Nanobody substitutions against the YcgL domain-containing protein CVV10_02780

Target, CVV10_02780 from Gammaproteobacteria: MDDKRLLCTVYRSPKREGMYLYVRKDADLGELPEGLRKVFGAPALAMNLLLHAGRPLARVPVETVMTAIREQGFYLQMPPAESEPPLPLARNPDDA

Starting nanobody: QVQLVESGGGLVQAGGSLRLSCAASGFTSDDYITGWYRQAPGKEREFVAAIFGDSTFPYYADSVKGRFTISRDNAKNTVYLQMNSLKPEDTAVYYCAVLADDPDNPDKLIMYWGQGTQVTVSS

Predicted structure:
């Protein structure tokens, strides 16, 4: 086993922007907790990544993500808190 | 009507413990994530911990891992945050949050917030 590297797939949630799911490449998503699967919705592929200490992630230490995947099978990036009640719809002009 | 009621905040000495509770009501589905966020003065609200609706899989921010434990009592529809080994930097307003189906658009999730409960950790 190569404990220094982990090939990972990142999914985005169709149900909530800013929520991402990191798993091993080729993970059986049916093995994830049922509550997570129901809330996350049908996973939409965002990317594949090879995780290792030399690859920084934008908002979280890569070691944190790798540890979570190894210990519980996934890392869930929760959406950021909303900061303003009247969010401008123009922030997302591509969406209907 | 959706309601989230937090309780259990207060003043505690560094190294002490507190237990927060979040009672949820008014949801039409049990398929939701319940969690805690916190906001220290002058800072953005940040994620602390969450637990999935019918699951026992807790999830933690790195800053609290090993010190805080989240749990759920499904019979009472209540989520708890046990906070041990508290530090002055844990001082914040703690908000219960629920990420659940939007009743007007069930293909999407909406975030519901409680009113917040103050936790103050004195040195």

The site spans a basic target loop (Lys15, Arg16), a helix (Glu34 to Val39) and a largely hydrophobic stretch (Phe74, Leu76, Met78, Pro79). The nanobody's CDR3 meets the loop, CDR1 the helix, and CDR2 and the framework much of the hydrophobic stretch. Numbering is sequential along each chain, without an antibody scheme, and residues belong to the nanobody unless marked as the target's.

Every structure here, and every gain, loss or lack of change in binding, is computed rather than measured. Each variant is built on and compared with the template, the best design so far, which is replaced only when predicted binding gets stronger.

Thr56Ser leaves predicted binding about the same. This CDR2 substitution removes a methyl group, and neither side chain holds a lasting contact with the target.

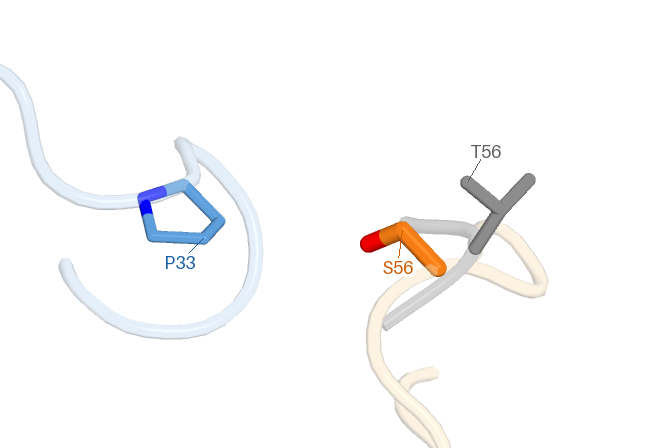
Thr56Ser near target Pro33, with the old side chain gray, the new one orange and the target's residues blue. Each close-up shows one of several predicted models, with close polar atoms joined by dashes; the text follows the consensus of the predictions, so the two can differ.

Ile110Val, in CDR3, makes no appreciable difference to predicted binding. Both residues only graze target Arg16, so shortening the side chain probably costs little packing.

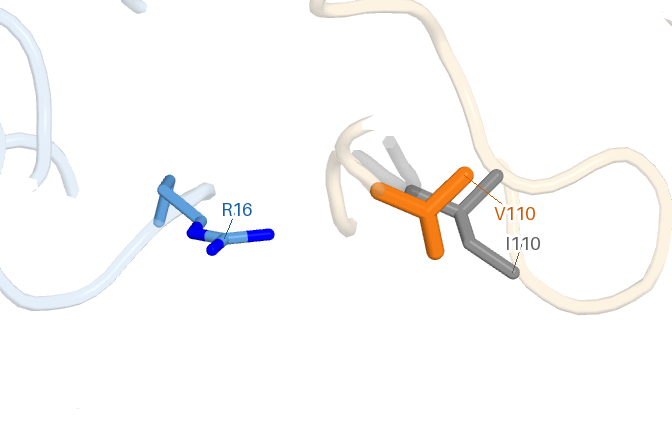
Ile110Val beside target Arg16.

With Asp54Leu/Ser55Tyr, predicted binding is essentially unchanged. Neither original CDR2 residue engages the target steadily, nor does Leu54, but Tyr55 lies against target Glu34, Gly35 and Lys38 and hydrogen bonds to that lysine. The pose shifts, Phe52 leaves target Phe74, and Asp62 loses its hydrogen bond to target Thr64. Gains and losses may cancel.

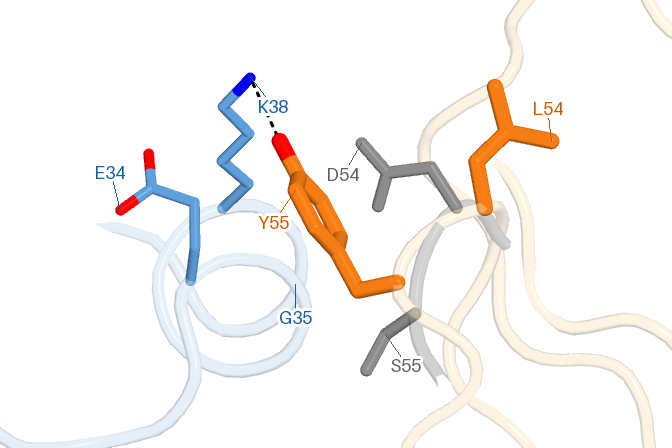
Asp54Leu/Ser55Tyr by target Glu34, Gly35 and Lys38, with the old binder overlaid on the new pose.

Pro58Tyr/Asp101Glu is neutral for predicted binding. Where Pro58 skims target Gln72, Tyr58 forms a backbone hydrogen bond, and in CDR3 the longer Glu101 preserves the salt bridge to target Lys15. Tyr59 replaces Phe52 against target Phe74.

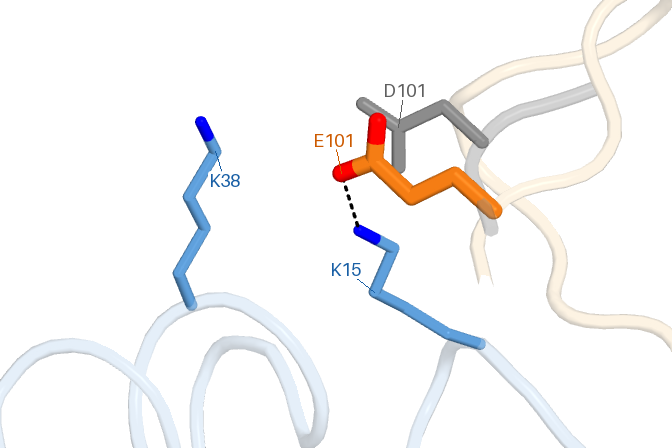
Asp101Glu with target Lys15 and Lys38.

Tyr59Leu gives stronger predicted binding and becomes the template. The CDR2 tyrosine rests on target Tyr75 and Leu76, hydrogen bonding to the former and to the latter's backbone. Leucine gives up those bonds and sits against target Leu76 and Met78. Nonpolar contact with this pair appears to be worth more than the polar interactions.

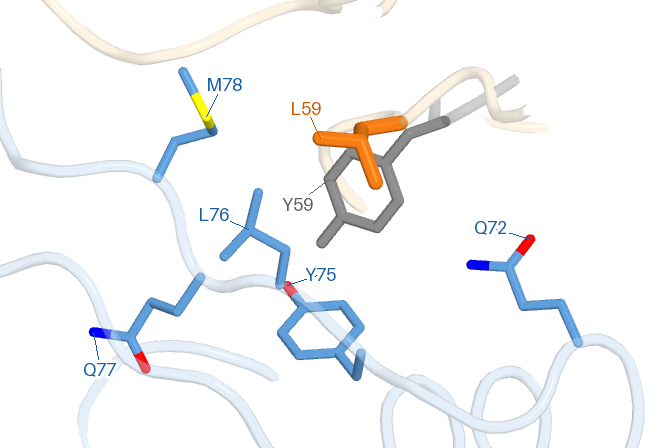
Tyr59Leu among target Tyr75, Leu76 and Met78.

Leu59Asp/Pro106Leu weakens predicted binding. Asp59 trades leucine's packing for contact with target Tyr75 and hydrogen bonds to that residue and the target Met78 backbone. In CDR3, Leu106 makes a backbone hydrogen bond to target Lys15, which proline only brushes. The nanobody shifts, gaining some contacts but parting Asp31 from target Lys38 and Phe57 from target Pro33. A carboxylate beside a hydrophobic patch is a plausible cost, though the substitutions are not separated.

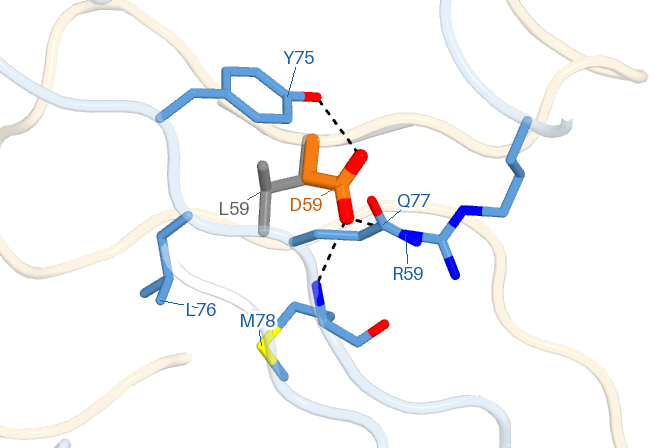
Leu59Asp near target Tyr75, Leu76 and Met78, with the old binder overlaid on the new pose.

Phe57Lys/Leu59Ile/Ile110Arg has about the template's predicted binding. The Phe57 ring covers target Pro33, Gln72 and Phe74, whereas lysine scarcely reaches the glutamine. Ile59 keeps target Leu76 but not Met78, Arg110 stays marginal to target Arg16, and Asp54 gains a hydrogen bond to the target Gly35 backbone. The ring at 57 may matter less than its contacts suggest.

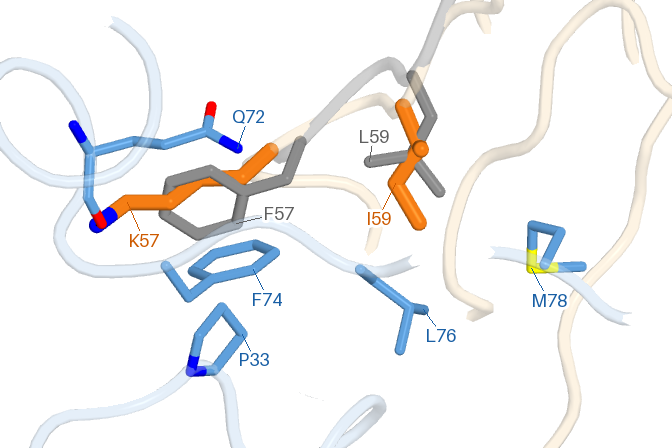
Phe57Lys/Leu59Ile with target Pro33, Gln72, Phe74, Leu76 and Met78.

After Pro106Ser, predicted binding holds level. Serine, like proline, makes only glancing contact with target Lys15.

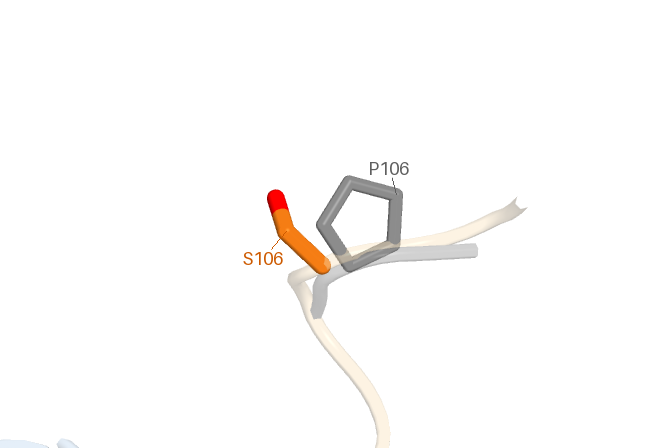
Pro106Ser, with no target residue near enough to draw.

For Phe57Gly/Leu59Tyr, predicted binding is weaker. Glycine gives up the ring's packing on target Pro33, Gln72 and Phe74, although Thr56 now meets that proline. Tyr59 lies on target Phe74 instead of Leu76 and Met78. Leaving that pair may be the cost, consistent with the earlier advantage of leucine over tyrosine, but glycine could contribute.

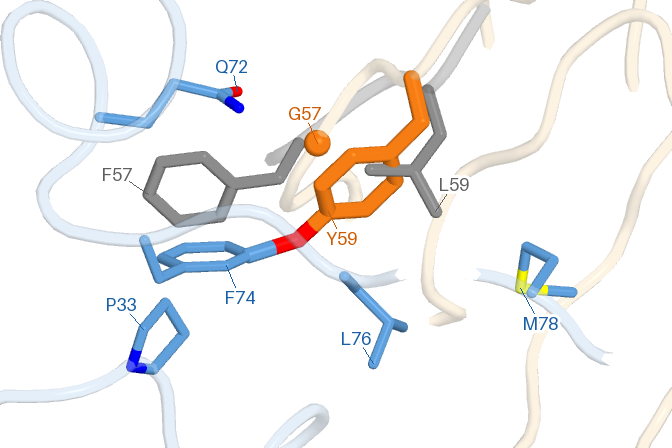
Phe57Gly/Leu59Tyr with target Pro33, Gln72, Phe74, Leu76 and Met78.

Thr56Phe/Leu99Trp/Ile110Glu is predicted to bind more weakly. Leu99 in CDR3 nestles among target Arg16, Met19 and Pro79; tryptophan exchanges target Met19 for Met78, and the pose moves. Position 56 stays uninvolved, and Glu110 loses the faint contact with target Arg16. The indole may be too bulky for leucine's place, though it is not tested alone.

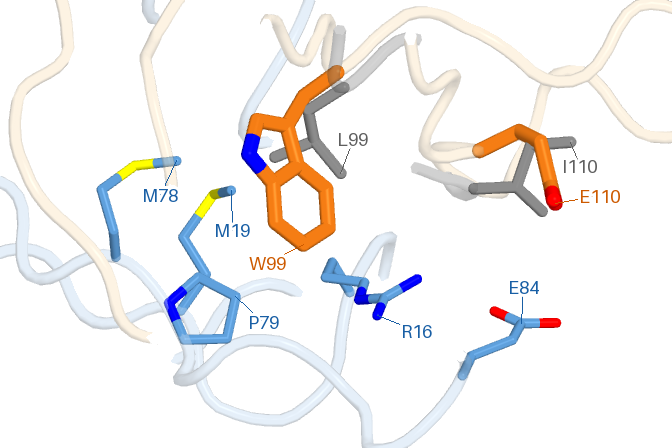
Leu99Trp/Ile110Glu near target Arg16, Met19, Met78 and Pro79.

Leu59Phe/Ala100Ile strengthens predicted binding, and both substitutions enter the template. Phe59 keeps leucine's partners, target Leu76 and Met78, while CDR3 position 100 has no stable target contact before or after. A larger nonpolar surface without tyrosine's hydroxyl may cover the pair better, or isoleucine may steady CDR3. The contacts do not decide between these.

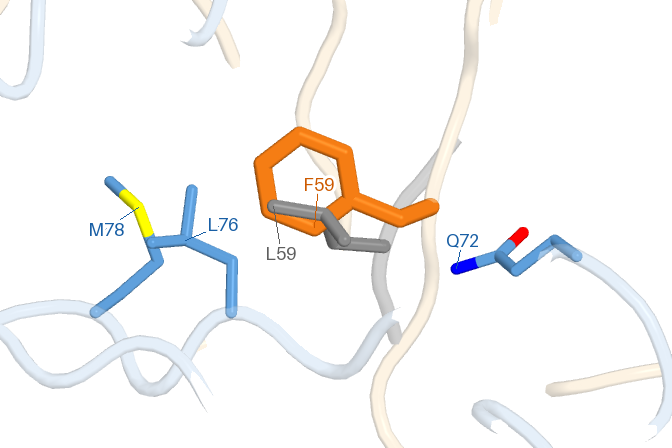
Leu59Phe with target Gln72, Leu76 and Met78.

Asp31Gly/Leu99Met/Leu109Pro makes predicted binding far weaker. In the template, Asp31 in CDR1 touches target Lys38, and Leu99 meets target Arg16, Met19 and Pro79. Leu109 in CDR3 lies against target Lys15, Arg16 and Val39 and pairs its backbone with that lysine's. The variant cannot be placed reliably, so its contacts are unknown. Proline, rigid and lacking an amide hydrogen, could disrupt the backbone pairing, but any of the three may contribute.

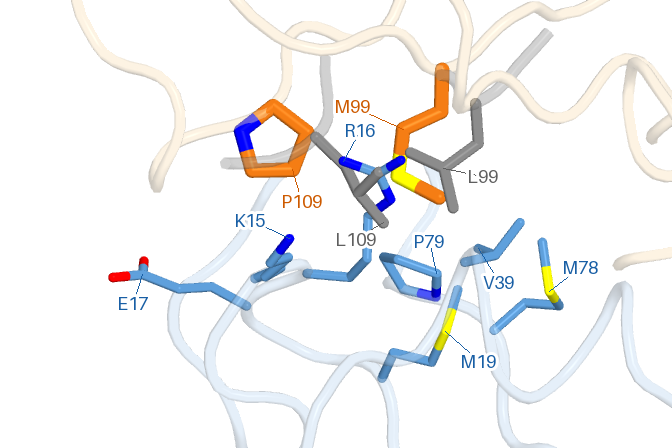
Leu99Met/Leu109Pro with target Lys15, Arg16, Met19, Val39 and Pro79.

Ile33Ser/Pro58Arg yields weaker predicted binding. Ile33 in CDR1 spans target Val39 and Met78, which the small, polar serine hardly reaches. Position 58 engages nothing steadily in either form. Phe52 picks up both of isoleucine's partners, apparently without making up for the lost hydrophobic bulk.

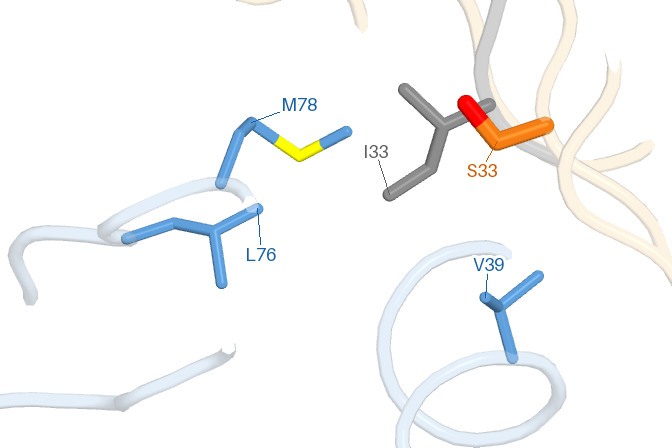
Ile33Ser facing target Val39, Leu76 and Met78.

With Asp31Tyr/Thr56Ser/Pro106Ser, predicted binding is stronger, and all three are carried forward. Asp31 touches only target Lys38, while tyrosine extends along the helix to target Glu34 and Gly35 as well, hydrogen bonding to the glutamate. The serines add no contacts and were each neutral on earlier templates, so Tyr31 is the likeliest contributor, though it is not isolated.

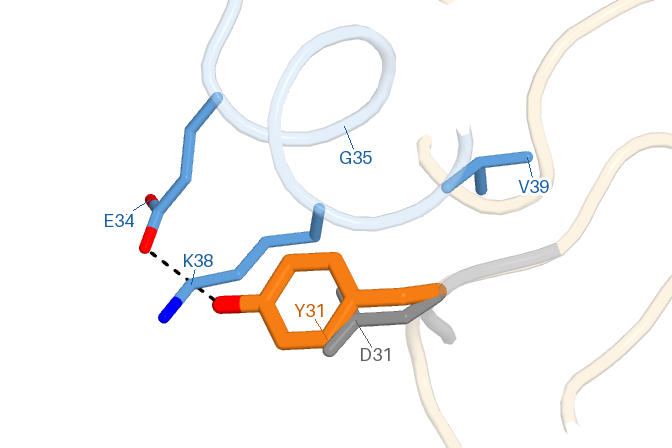
Asp31Tyr along target Glu34, Gly35 and Lys38, with the old binder overlaid on the new pose.

Tyr31Gln/Phe57Gly/Pro58Asp brings stronger predicted binding and takes over as the template. Gln31 retains only target Lys38, and Gly57 gives up target Pro33, Gln72 and Phe74. Neighbours step in: Phe52 now covers target Pro33 and Phe74, the previously unengaged position 58 makes a backbone hydrogen bond to target Gln72, and Asp30 forms a salt bridge with target Lys38. Replacing Phe-Pro with the more flexible Gly-Asp may let CDR2 settle differently. Since Phe57Gly also appears in a variant predicted to be weaker, the accompanying residues seem to matter.

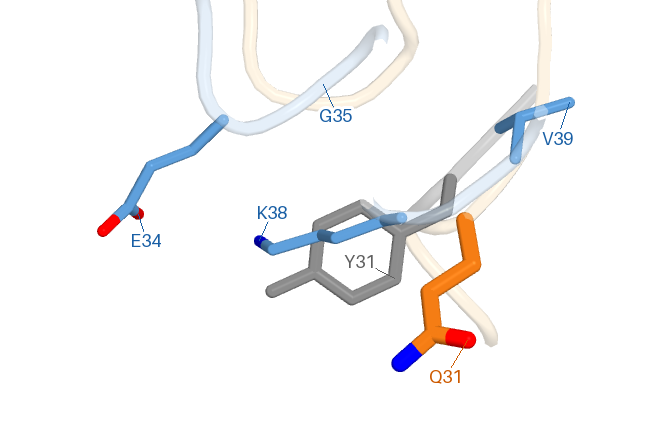
Tyr31Gln beside target Glu34, Gly35 and Lys38.

Ile110Val, repeated on this template, leaves predicted binding much as it is. Either side chain remains at the fringe of target Arg16.

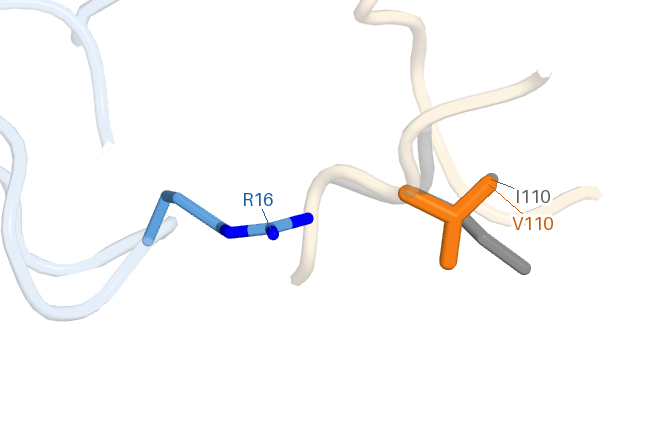
Ile110Val next to target Arg16.

Asp30Glu/Phe52Ser/Leu99Val is predicted to bind far more weakly. Glu30 keeps the charge but loses the salt bridge to target Lys38. Phe52 lies across target Pro33, Gly35, Leu36, Phe74 and Leu76, of which serine retains only the glycine. Val99 leaves target Arg16 and Met19, touching target Met78 and Pro79. Polar contacts from Asp54, Asp58 and Ser106 also disappear. Lost hydrophobic packing probably matters, but the effect cannot be assigned to one position.

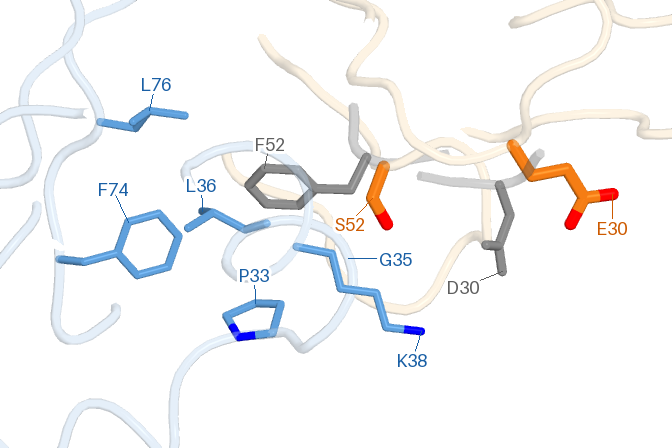
Asp30Glu/Phe52Ser with target Pro33, Gly35, Leu36, Lys38, Phe74 and Leu76.

Leu99Tyr alone makes predicted binding far weaker. Tyrosine keeps target Arg16 but trades target Met19 and Pro79 for Met78. Framework Tyr37 loses its hydrogen bond to the target Pro79 backbone, and Leu109 loses both its backbone bond to target Arg16 and its contact with target Val39. A poor fit at 99 seems to disturb the surrounding interface.

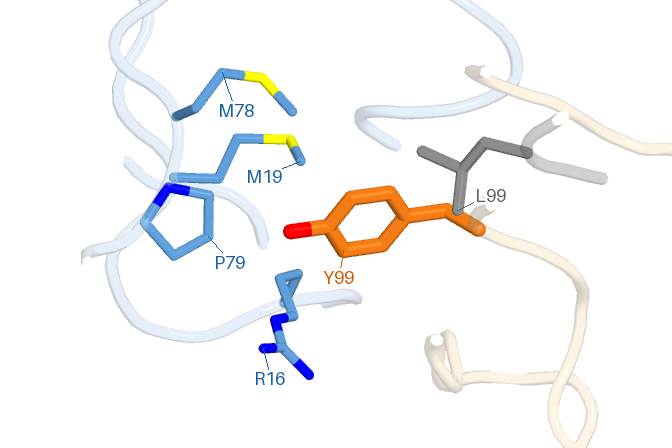
Leu99Tyr among target Arg16, Met19, Met78 and Pro79.

With Ile33Leu/Asp107Trp, predicted binding weakens. Leu33 holds target Met78 but releases target Val39, which Tyr32 and Phe52 take up. CDR3 position 107 only skirts target Pro14 and Lys15 in either form. Gln31 and Asp54 lose their interactions with target Lys38, and Tyr37 its bond to target Pro79. Together with the serine variant, this suggests that isoleucine's shape matters at 33 as well as its hydrophobicity, though neither change is tested alone.

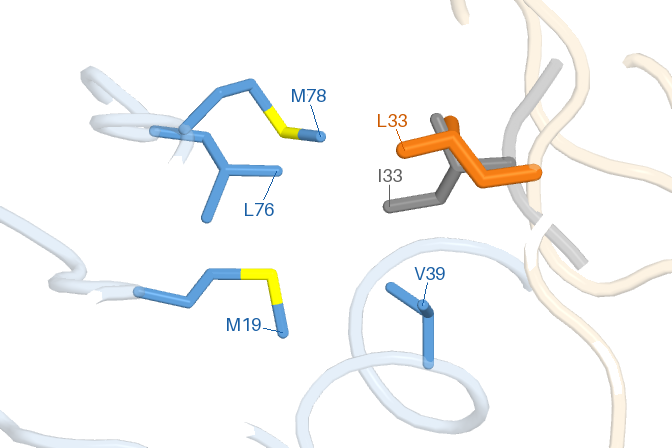
Ile33Leu near target Met19, Val39, Leu76 and Met78.

The best design overall carries Asp31Gln/Thr56Ser/Phe57Gly/Pro58Asp/Tyr59Phe/Ala100Ile/Pro106Ser, and its predicted binding is far stronger than that of the starting nanobody, with a confidently modelled interface.

Final nanobody: QVQLVESGGGLVQAGGSLRLSCAASGFTSDQYITGWYRQAPGKEREFVAAIFGDSSGDFYADSVKGRFTISRDNAKNTVYLQMNSLKPEDTAVYYCAVLIDDPDNSDKLIMYWGQGTQVTVSS

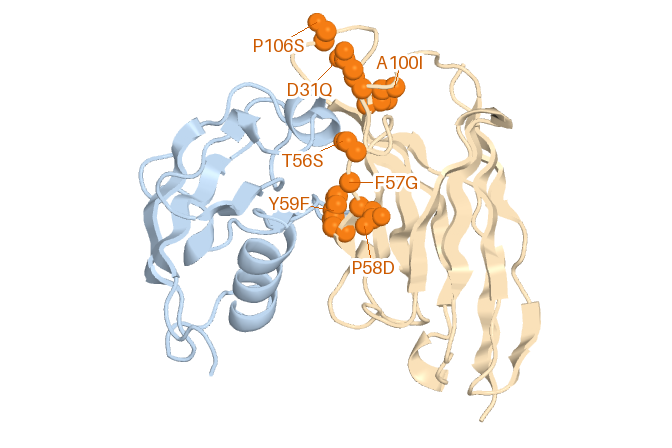
The whole final complex, with the target pale blue, the nanobody pale orange and side chains that differ from the start as orange spheres.

Against this target, the predictions favor closely fitted hydrophobic side chains. These are Phe52 between the target helix and target Phe74 and Leu76, Ile33 across target Val39 and Met78, phenylalanine or leucine at 59 on target Leu76 and Met78, and Leu99 among target Arg16, Met19 and Pro79. Leu109 adds both packing and backbone pairing with the basic loop. Around them, the favored design sets acids against lysines, Asp30 and Asp54 at target Lys38 and Asp101 at target Lys15, and keeps Tyr37 bonded to the target Pro79 backbone. Positions 56, 106 and 110 tolerate small changes, tyrosine and glutamine at 31 both occur in improved designs, and the ring at 57 can go when its neighbours compensate.

The predictions disfavor tyrosine or aspartate at 59, even where they add hydrogen bonds, and combinations that shrink Phe52, reshape Ile33 or put proline at 109. Their clearest warning concerns Leu99: every variant that replaces it has weaker predicted binding, and tyrosine there is enough by itself for a large loss.